# Tuning a nanobody against a polysaccharide biosynthesis domain

The surface this nanobody covers mixes short strands, loops and part of a helix, with aromatic and aliphatic side chains lying among charged ones. It belongs to the target, a polysaccharide biosynthesis domain-containing protein from Opisthokonta.

Target sequence: MDPKFLKLTKLDEKIYSTFRETFKELDIKLLKPDDLKSDEAKETWRPFCNQFEGLIEDFNYGTLLRLDCEKDYTEENTIFATRVQFFAVEIARNREGYNNTVFMSKSSKS

Starting nanobody: QVQLVESGGGLVQAGGSLRLSCAASGSIAGYHQVGWYRQAPGKQRELVAAIVRDGYIGYADSVKGRFTLSRDNAKNTVYLQMNSLKPEDTAVYYCNVEGIRSYWGQGTQVTVSS

Predicted structure:
């Protein structure tokens, strides 16, 4: 399925709009670990994620997320993120066209 | 909807090994992530090890080199081999499949005594 039309949650619109209001210029094409794990990043991510407590199932549990959206999961290209962080980044990648390369690659395998 | 049943937990001495099994009622191949979490009393549930749909297996740093995740697709079963166990590995271990919806087993207790 084309990533632009892929729905990940019931709240995709709210997650995306709030994400880009909060992280206006975060480079989601290539994340650095410090974008998620530094003390400074956590001060912004914590209140963002906490607003979805009770709305997103398992909102703060760990999930595997790719750093570079143009590469597959590998040890070097994977970070643990919370479930809300995963949704925020992946929804934005889908909407902003950054998952098109992975989508095209996976389509050729089906 | 899938049901998950964990087994293999128990009491073990530090340095010992346990193998956890998670039997699924149906196919788990289509989920983004299938794996194991653990929760110690008073702490948040944390991801221990997981396999993503394309086959990559990720481990928490605290268990790398000691734990091995594997899957038997014919049996719809996921295994966690836990070696060189430490008291800090004591927790309830939960099997999980994650996609649009998330499904959990009821958990199996692992207790590592010093």

All structures and binding effects here were computed, not measured. Residues are numbered sequentially along each chain, not by an antibody scheme. Each trial mutated the working design, the best binder up to that point, and was compared with it.

## Trial 1: G to N at position 99

The binder's G99, in CDR3, hydrogen-bonded through its backbone to the target's R83. When N was introduced, the predicted complex was weaker. The variant could not be placed reliably, but the loop may need glycine's flexibility here. The mutation was dropped.

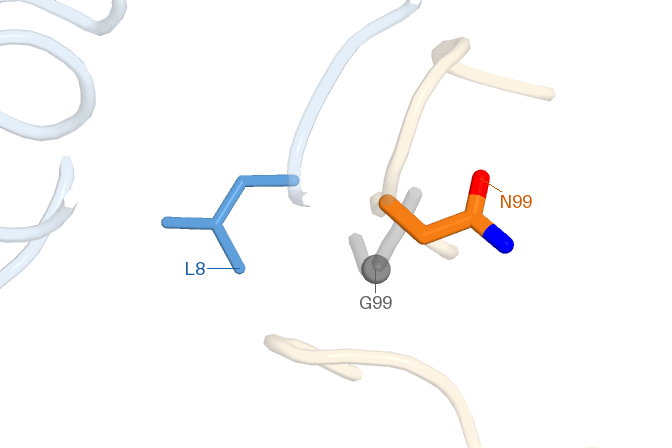
G to N at position 99 near the target's L8, with the old side chain gray, the new one orange and the target blue. The close-ups each come from a single predicted structure, whose polar contacts are dashed; only those that persist from model to model count as bonds in the text.

## Trial 2: Q to R at position 33, Y to L at position 56

In CDR1, Q33 touched the target's T63 and hydrogen-bonded to its L64 backbone. In CDR2, Y56 lay against the target's Y73, T74, E75 and T78 and bonded to the E75 backbone. Once both mutations were made, the modelled interaction was badly undermined. No dependable structure emerged to apportion blame, and neither was kept.

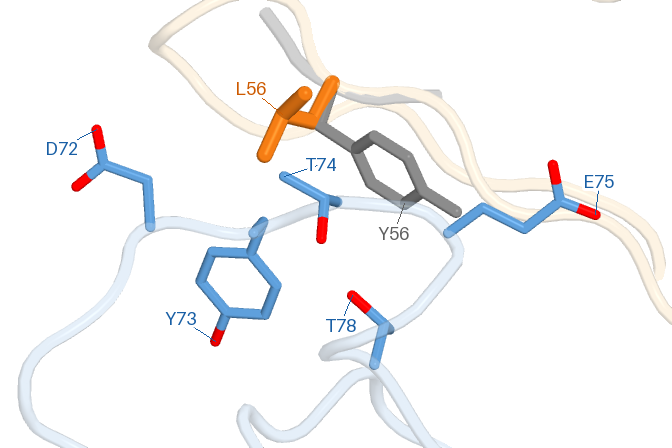
Y to L at position 56, overlaid on the earlier pose, with the target's Y73, T74, E75 and T78.

## Trial 3: D to W at position 54, S to R at position 102

The binder's D54 (CDR2) sat near a like charge, the target's D72, while its S102 (CDR3) hydrogen-bonded to the target's D58. Think of this pair as a predicted downgrade to binding. The pose was uncertain, though either bulky newcomer might have crowded the interface. Both were discarded.

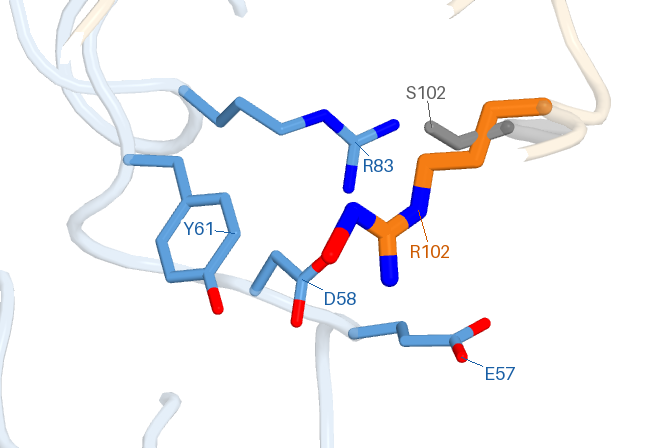
S to R at position 102, with the target's E57, D58, Y61 and R83.

## Trial 4: Y to S at position 56, G to A at position 58

The binder's Y56 covered the target's Y73–E75 loop, and its CDR2 neighbour G58 grazed the target's L64. In this binder, the two mutations sharply reduced predicted binding and were rejected. Without a trustworthy pose, the lost ring and the added methyl both remained suspects.

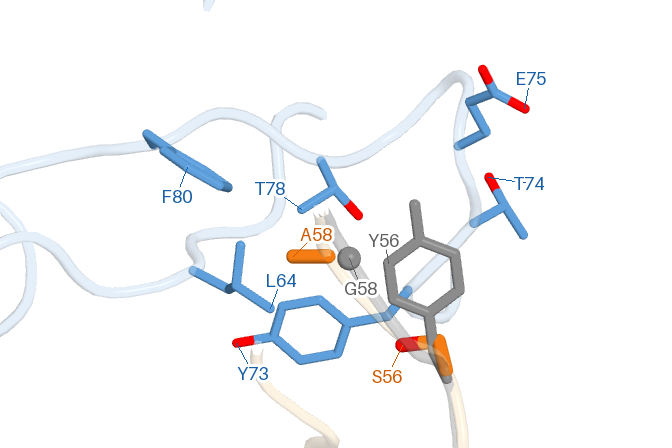
Y to S at position 56 and G to A at position 58, overlaid on the earlier pose, with the target's L64, Y73, T78 and F80.

## Trial 5: H to M at position 32, Q to H at position 33

In CDR1, H32 rested against the target's Y73 and F86, while Q33 bonded to the target's L64 backbone. With both replaced, the computed complex was weaker, so neither was retained. The binding mode was unresolved, leaving the cause open.

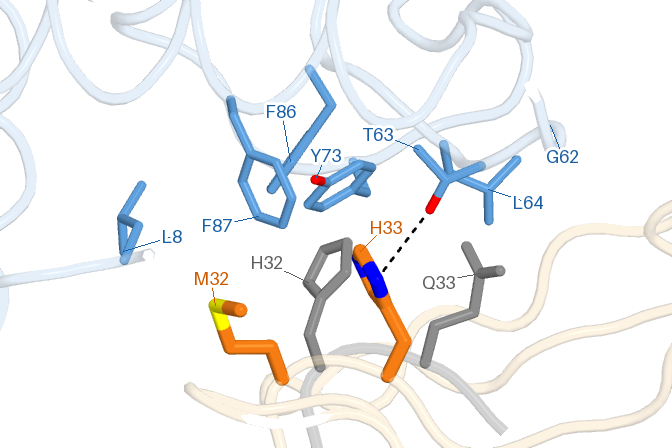
H to M at position 32 and Q to H at position 33, with the target's T63, L64, Y73 and F86.

## Trial 6: H to T at position 32

This time the binder's H32, touching the target's Y73 and F86, changed alone. Once T was in place, the predicted interaction was undermined. There was no firm pose, but a short, branched side chain probably meets those aromatics less well than a ring does. H32 stayed.

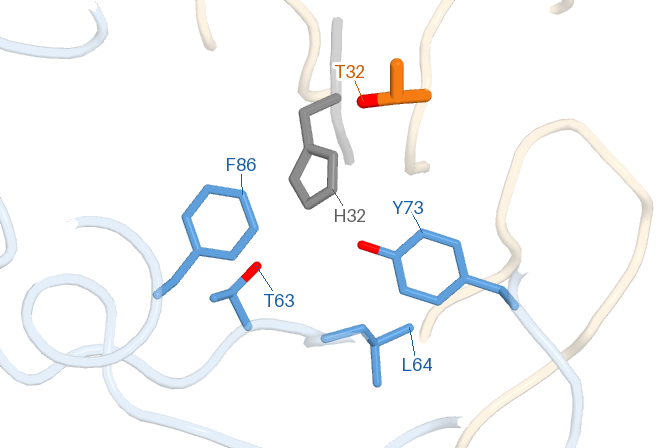
H to T at position 32, with the target's Y73 and F86.

## Trial 7: Y to W at position 56, I to S at position 100

The binder's Y56 lined the target's Y73–E75 loop, and I100 in CDR3 made a backbone hydrogen bond to the target's R83. Think of these mutations as about neutral for predicted binding.

W56 kept the packing but lost the bond to E75, S100 only brushed the target's L8 and R83, and the framework's L47 left the target's T63. Another aromatic seemed tolerable at 56, although opposing effects could have cancelled. The working design stood.

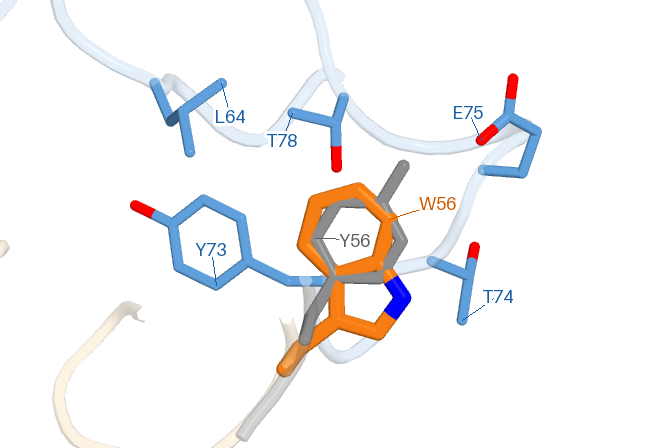
Y to W at position 56, with the target's Y73, T74, E75 and T78.

## Trial 8: S to D at position 102

The binder's S102 hydrogen-bonded to the target's D58. In this binder, D reduced predicted binding and was set aside. No convincing pose was found, but a carboxylate beside the target's E57 and D58 would plausibly be repelled.

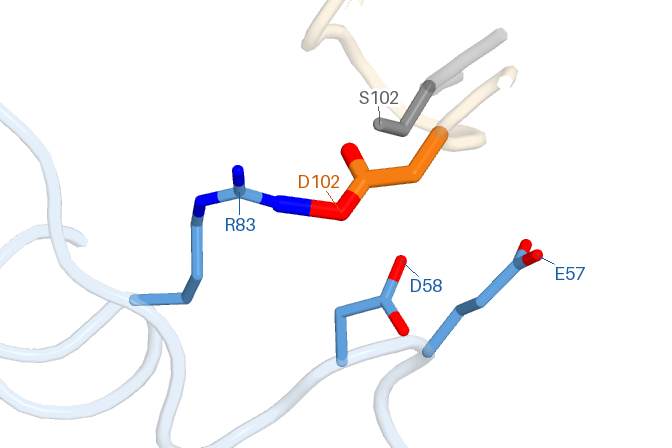
S to D at position 102, with the target's E57, D58 and R83.

## Trial 9: Y to L at position 56

Here the binder's Y56, spread across the target's Y73, T74, E75 and T78, was the only residue changed. When L was introduced, the modelled complex was weaker, and Y stayed.

The placement was unreliable, but hydrophobicity alone apparently could not replace a broad, flat ring. The steeper fall in trial 2 suggested that R33 had done additional harm.

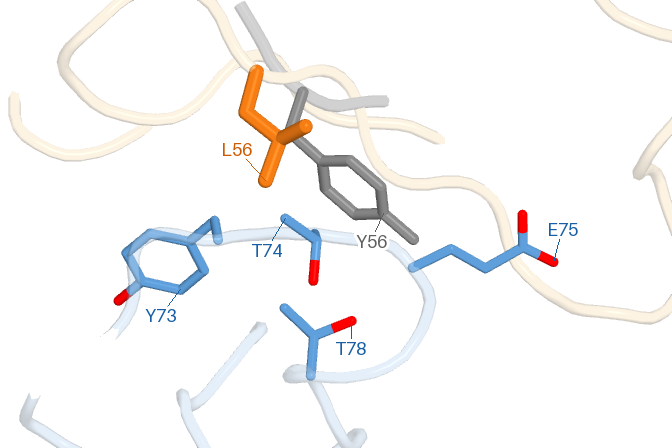
Y to L at position 56, with the target's Y73, T74, E75 and T78.

## Trial 10: E to F at position 98

In CDR3, E98 touched the target's T63 and R83, forming a hydrogen bond with the first and a salt bridge with the second. Once F replaced it, the predicted interaction was greatly strengthened, and this became the working design.

F98 still met T63 and R83 but also reached the target's F86 and F87. Elsewhere, the binder's Y56 gained contact with L64, and its S102 bonded to R83. Burying a ring among aromatics was probably worth more than the salt bridge, especially as a buried carboxylate must shed water.

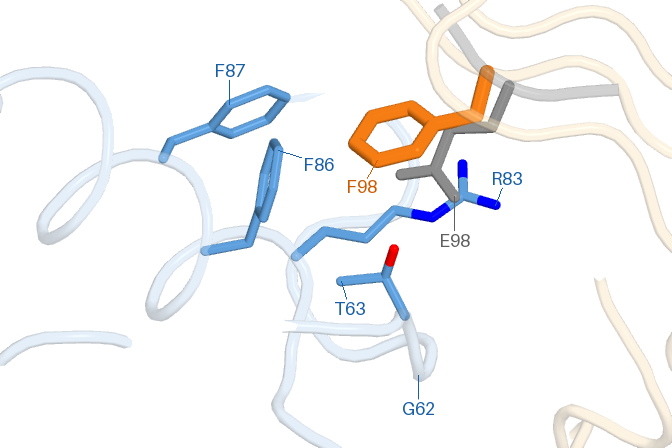
E to F at position 98, with the target's T63, R83, F86 and F87.

## Trial 11: S to K at position 102

The binder's S102 now hydrogen-bonded to the target's D58 and R83 and, through its backbone, to E57. Think of K as a large downgrade to predicted binding.

K102 leaned on E57 and D58 but lost those bonds and formed no salt bridge. With both charge signs having fared poorly, this spot seemed to need a small, neutral hydrogen-bonding group. S102 remained.

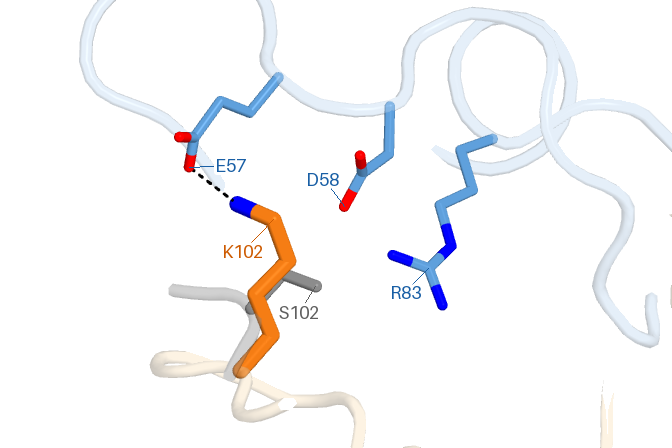
S to K at position 102, with the target's E57, D58 and R83.

## Trial 12: Y to F at position 56, F to R at position 98

The binder's Y56 touched the target's L64, Y73–E75 loop and T78, while its F98 nestled among T63, R83, F86 and F87. In this binder, the pair greatly reduced predicted binding and was abandoned.

F56 lost only L64. R98 gained a salt bridge to the target's D58 and hydrogen bonds to G62 and T63, but left F86 and F87 and brought positive charge beside R83. The binder's Y37 and N96 also lost their bonds to R83. R98 was the likelier culprit, though it was not tested alone.

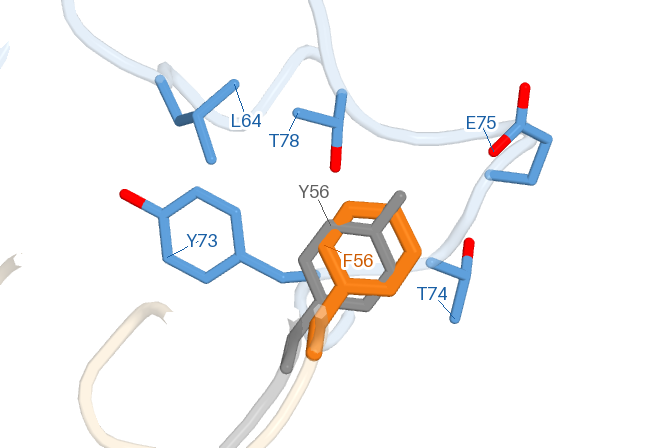
Y to F at position 56, with the target's L64, Y73, T74, E75 and T78.

## Trial 13: H to F at position 32, Y to F at position 56

The binder's H32 contacted the target's Y73 and F86, and Y56 still covered the patch from L64 to T78. When both became F, the predicted complex was tighter, making this the working design.

F32 touched only F86, and F56 kept its partners except L64, so the contacts did not explain the gain. Less polar rings may be easier to bury, but neither mutation could be credited alone.

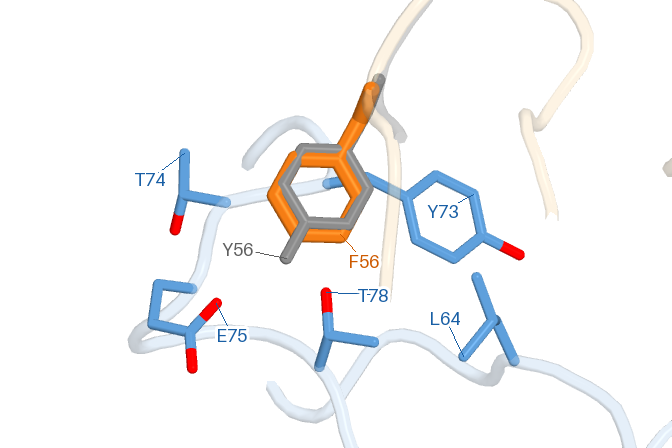
Y to F at position 56, with the target's L64, Y73, T74, E75 and T78.

## Trial 14: N to S at position 96

In CDR3, N96 hydrogen-bonded to the target's R83. Once S took its place, the modelled interaction was essentially preserved. S96 made the same bond, suggesting that either small polar residue could serve. Contacts around the target's L64 reshuffled, and the binder's S102 lost its bond to D58. N96 was retained.

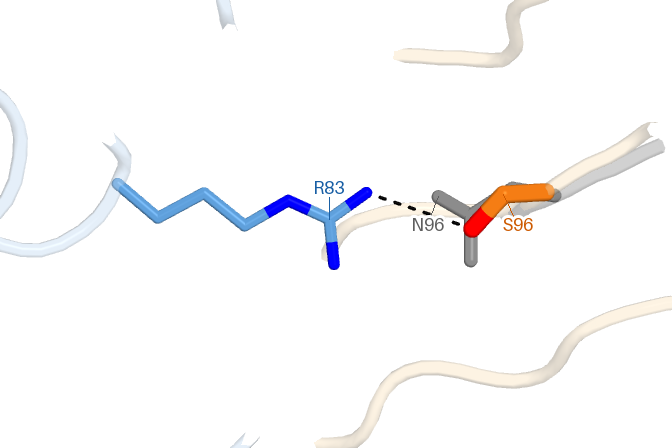
N to S at position 96, with the target's R83.

## Trial 15: V to A at position 52

In CDR2, V52 sat against the target's L64 and Y73. Think of A as roughly neutral for predicted binding.

A52 kept only Y73, but the binder's Q33 and A50 picked up L64, perhaps compensating. Its D54 traded a salt bridge with the target's K106 for a bond to the Y73 backbone. V52 stayed.

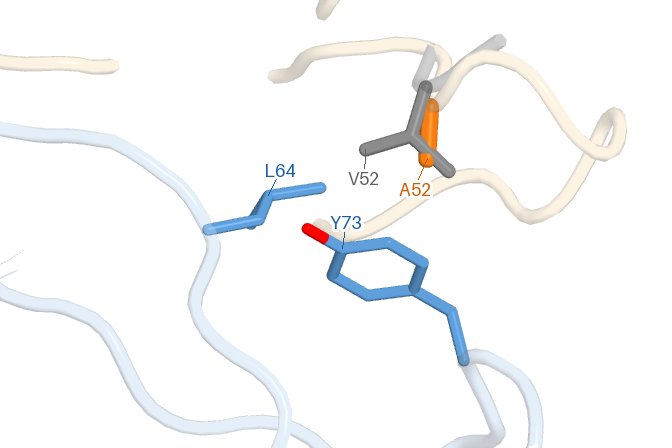
V to A at position 52, with the target's L64 and Y73.

## Trial 16: G to L at position 58

The binder's G58 made only glancing contact with the target's L64. In this binder, L severely reduced predicted binding and was not adopted.

L58 pressed against the target's L64 and T78, while the binder's D54 lost its salt bridge to K106. The added bulk may have displaced CDR2, a reading compatible with trial 4.

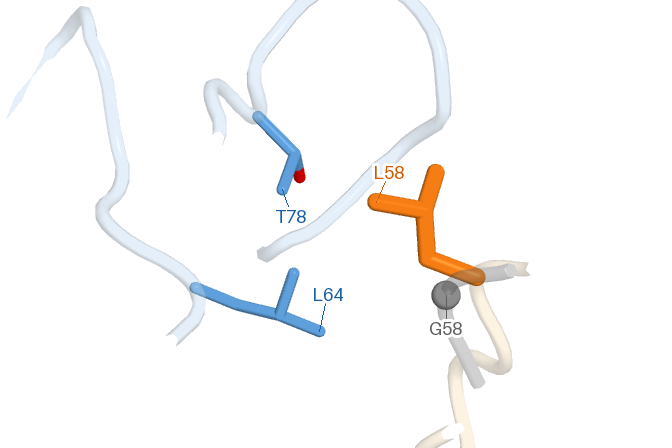
G to L at position 58, with the target's L64 and T78.

## What this target wants from a binder

The best design came from trial 13 and carried H to F at position 32, Y to F at position 56 and E to F at position 98. Its interface was confidently modelled, and its predicted binding was far better than the start's.

Final nanobody: QVQLVESGGGLVQAGGSLRLSCAASGSIAGYFQVGWYRQAPGKQRELVAAIVRDGFIGYADSVKGRFTLSRDNAKNTVYLQMNSLKPEDTAVYYCNVFGIRSYWGQGTQVTVSS

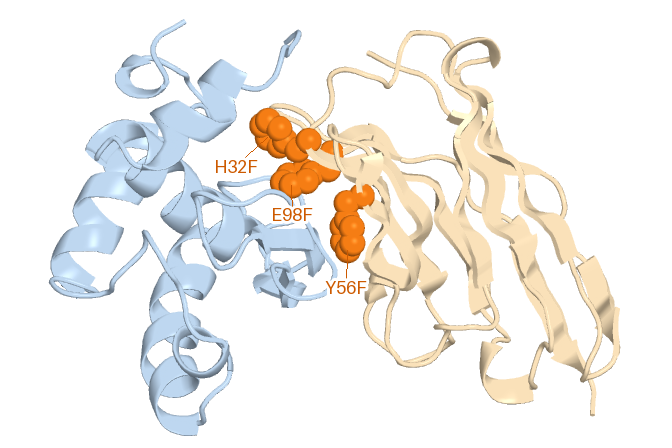
The final complex, with the target pale blue, the binder pale orange and the mutated side chains as orange spheres.

The predictions favor aromatic rings at three binder positions. The clearest is F98, against the target's R83, F86 and F87. Position 56 suits a ring over the target's Y73–E75 loop, and position 32 suits one beside F86.

Around these, they favor neutral hydrogen-bonding residues: Q33 for the target's T63 and L64, N or S at 96 for R83, and S102 for E57, D58 and R83. The framework's Y37, L47 and W104 also sat in the modelled interface but were never varied.

They argue against charge at 98 or 102, non-aromatic replacements at 32 or 56, and added bulk at G58 or G99.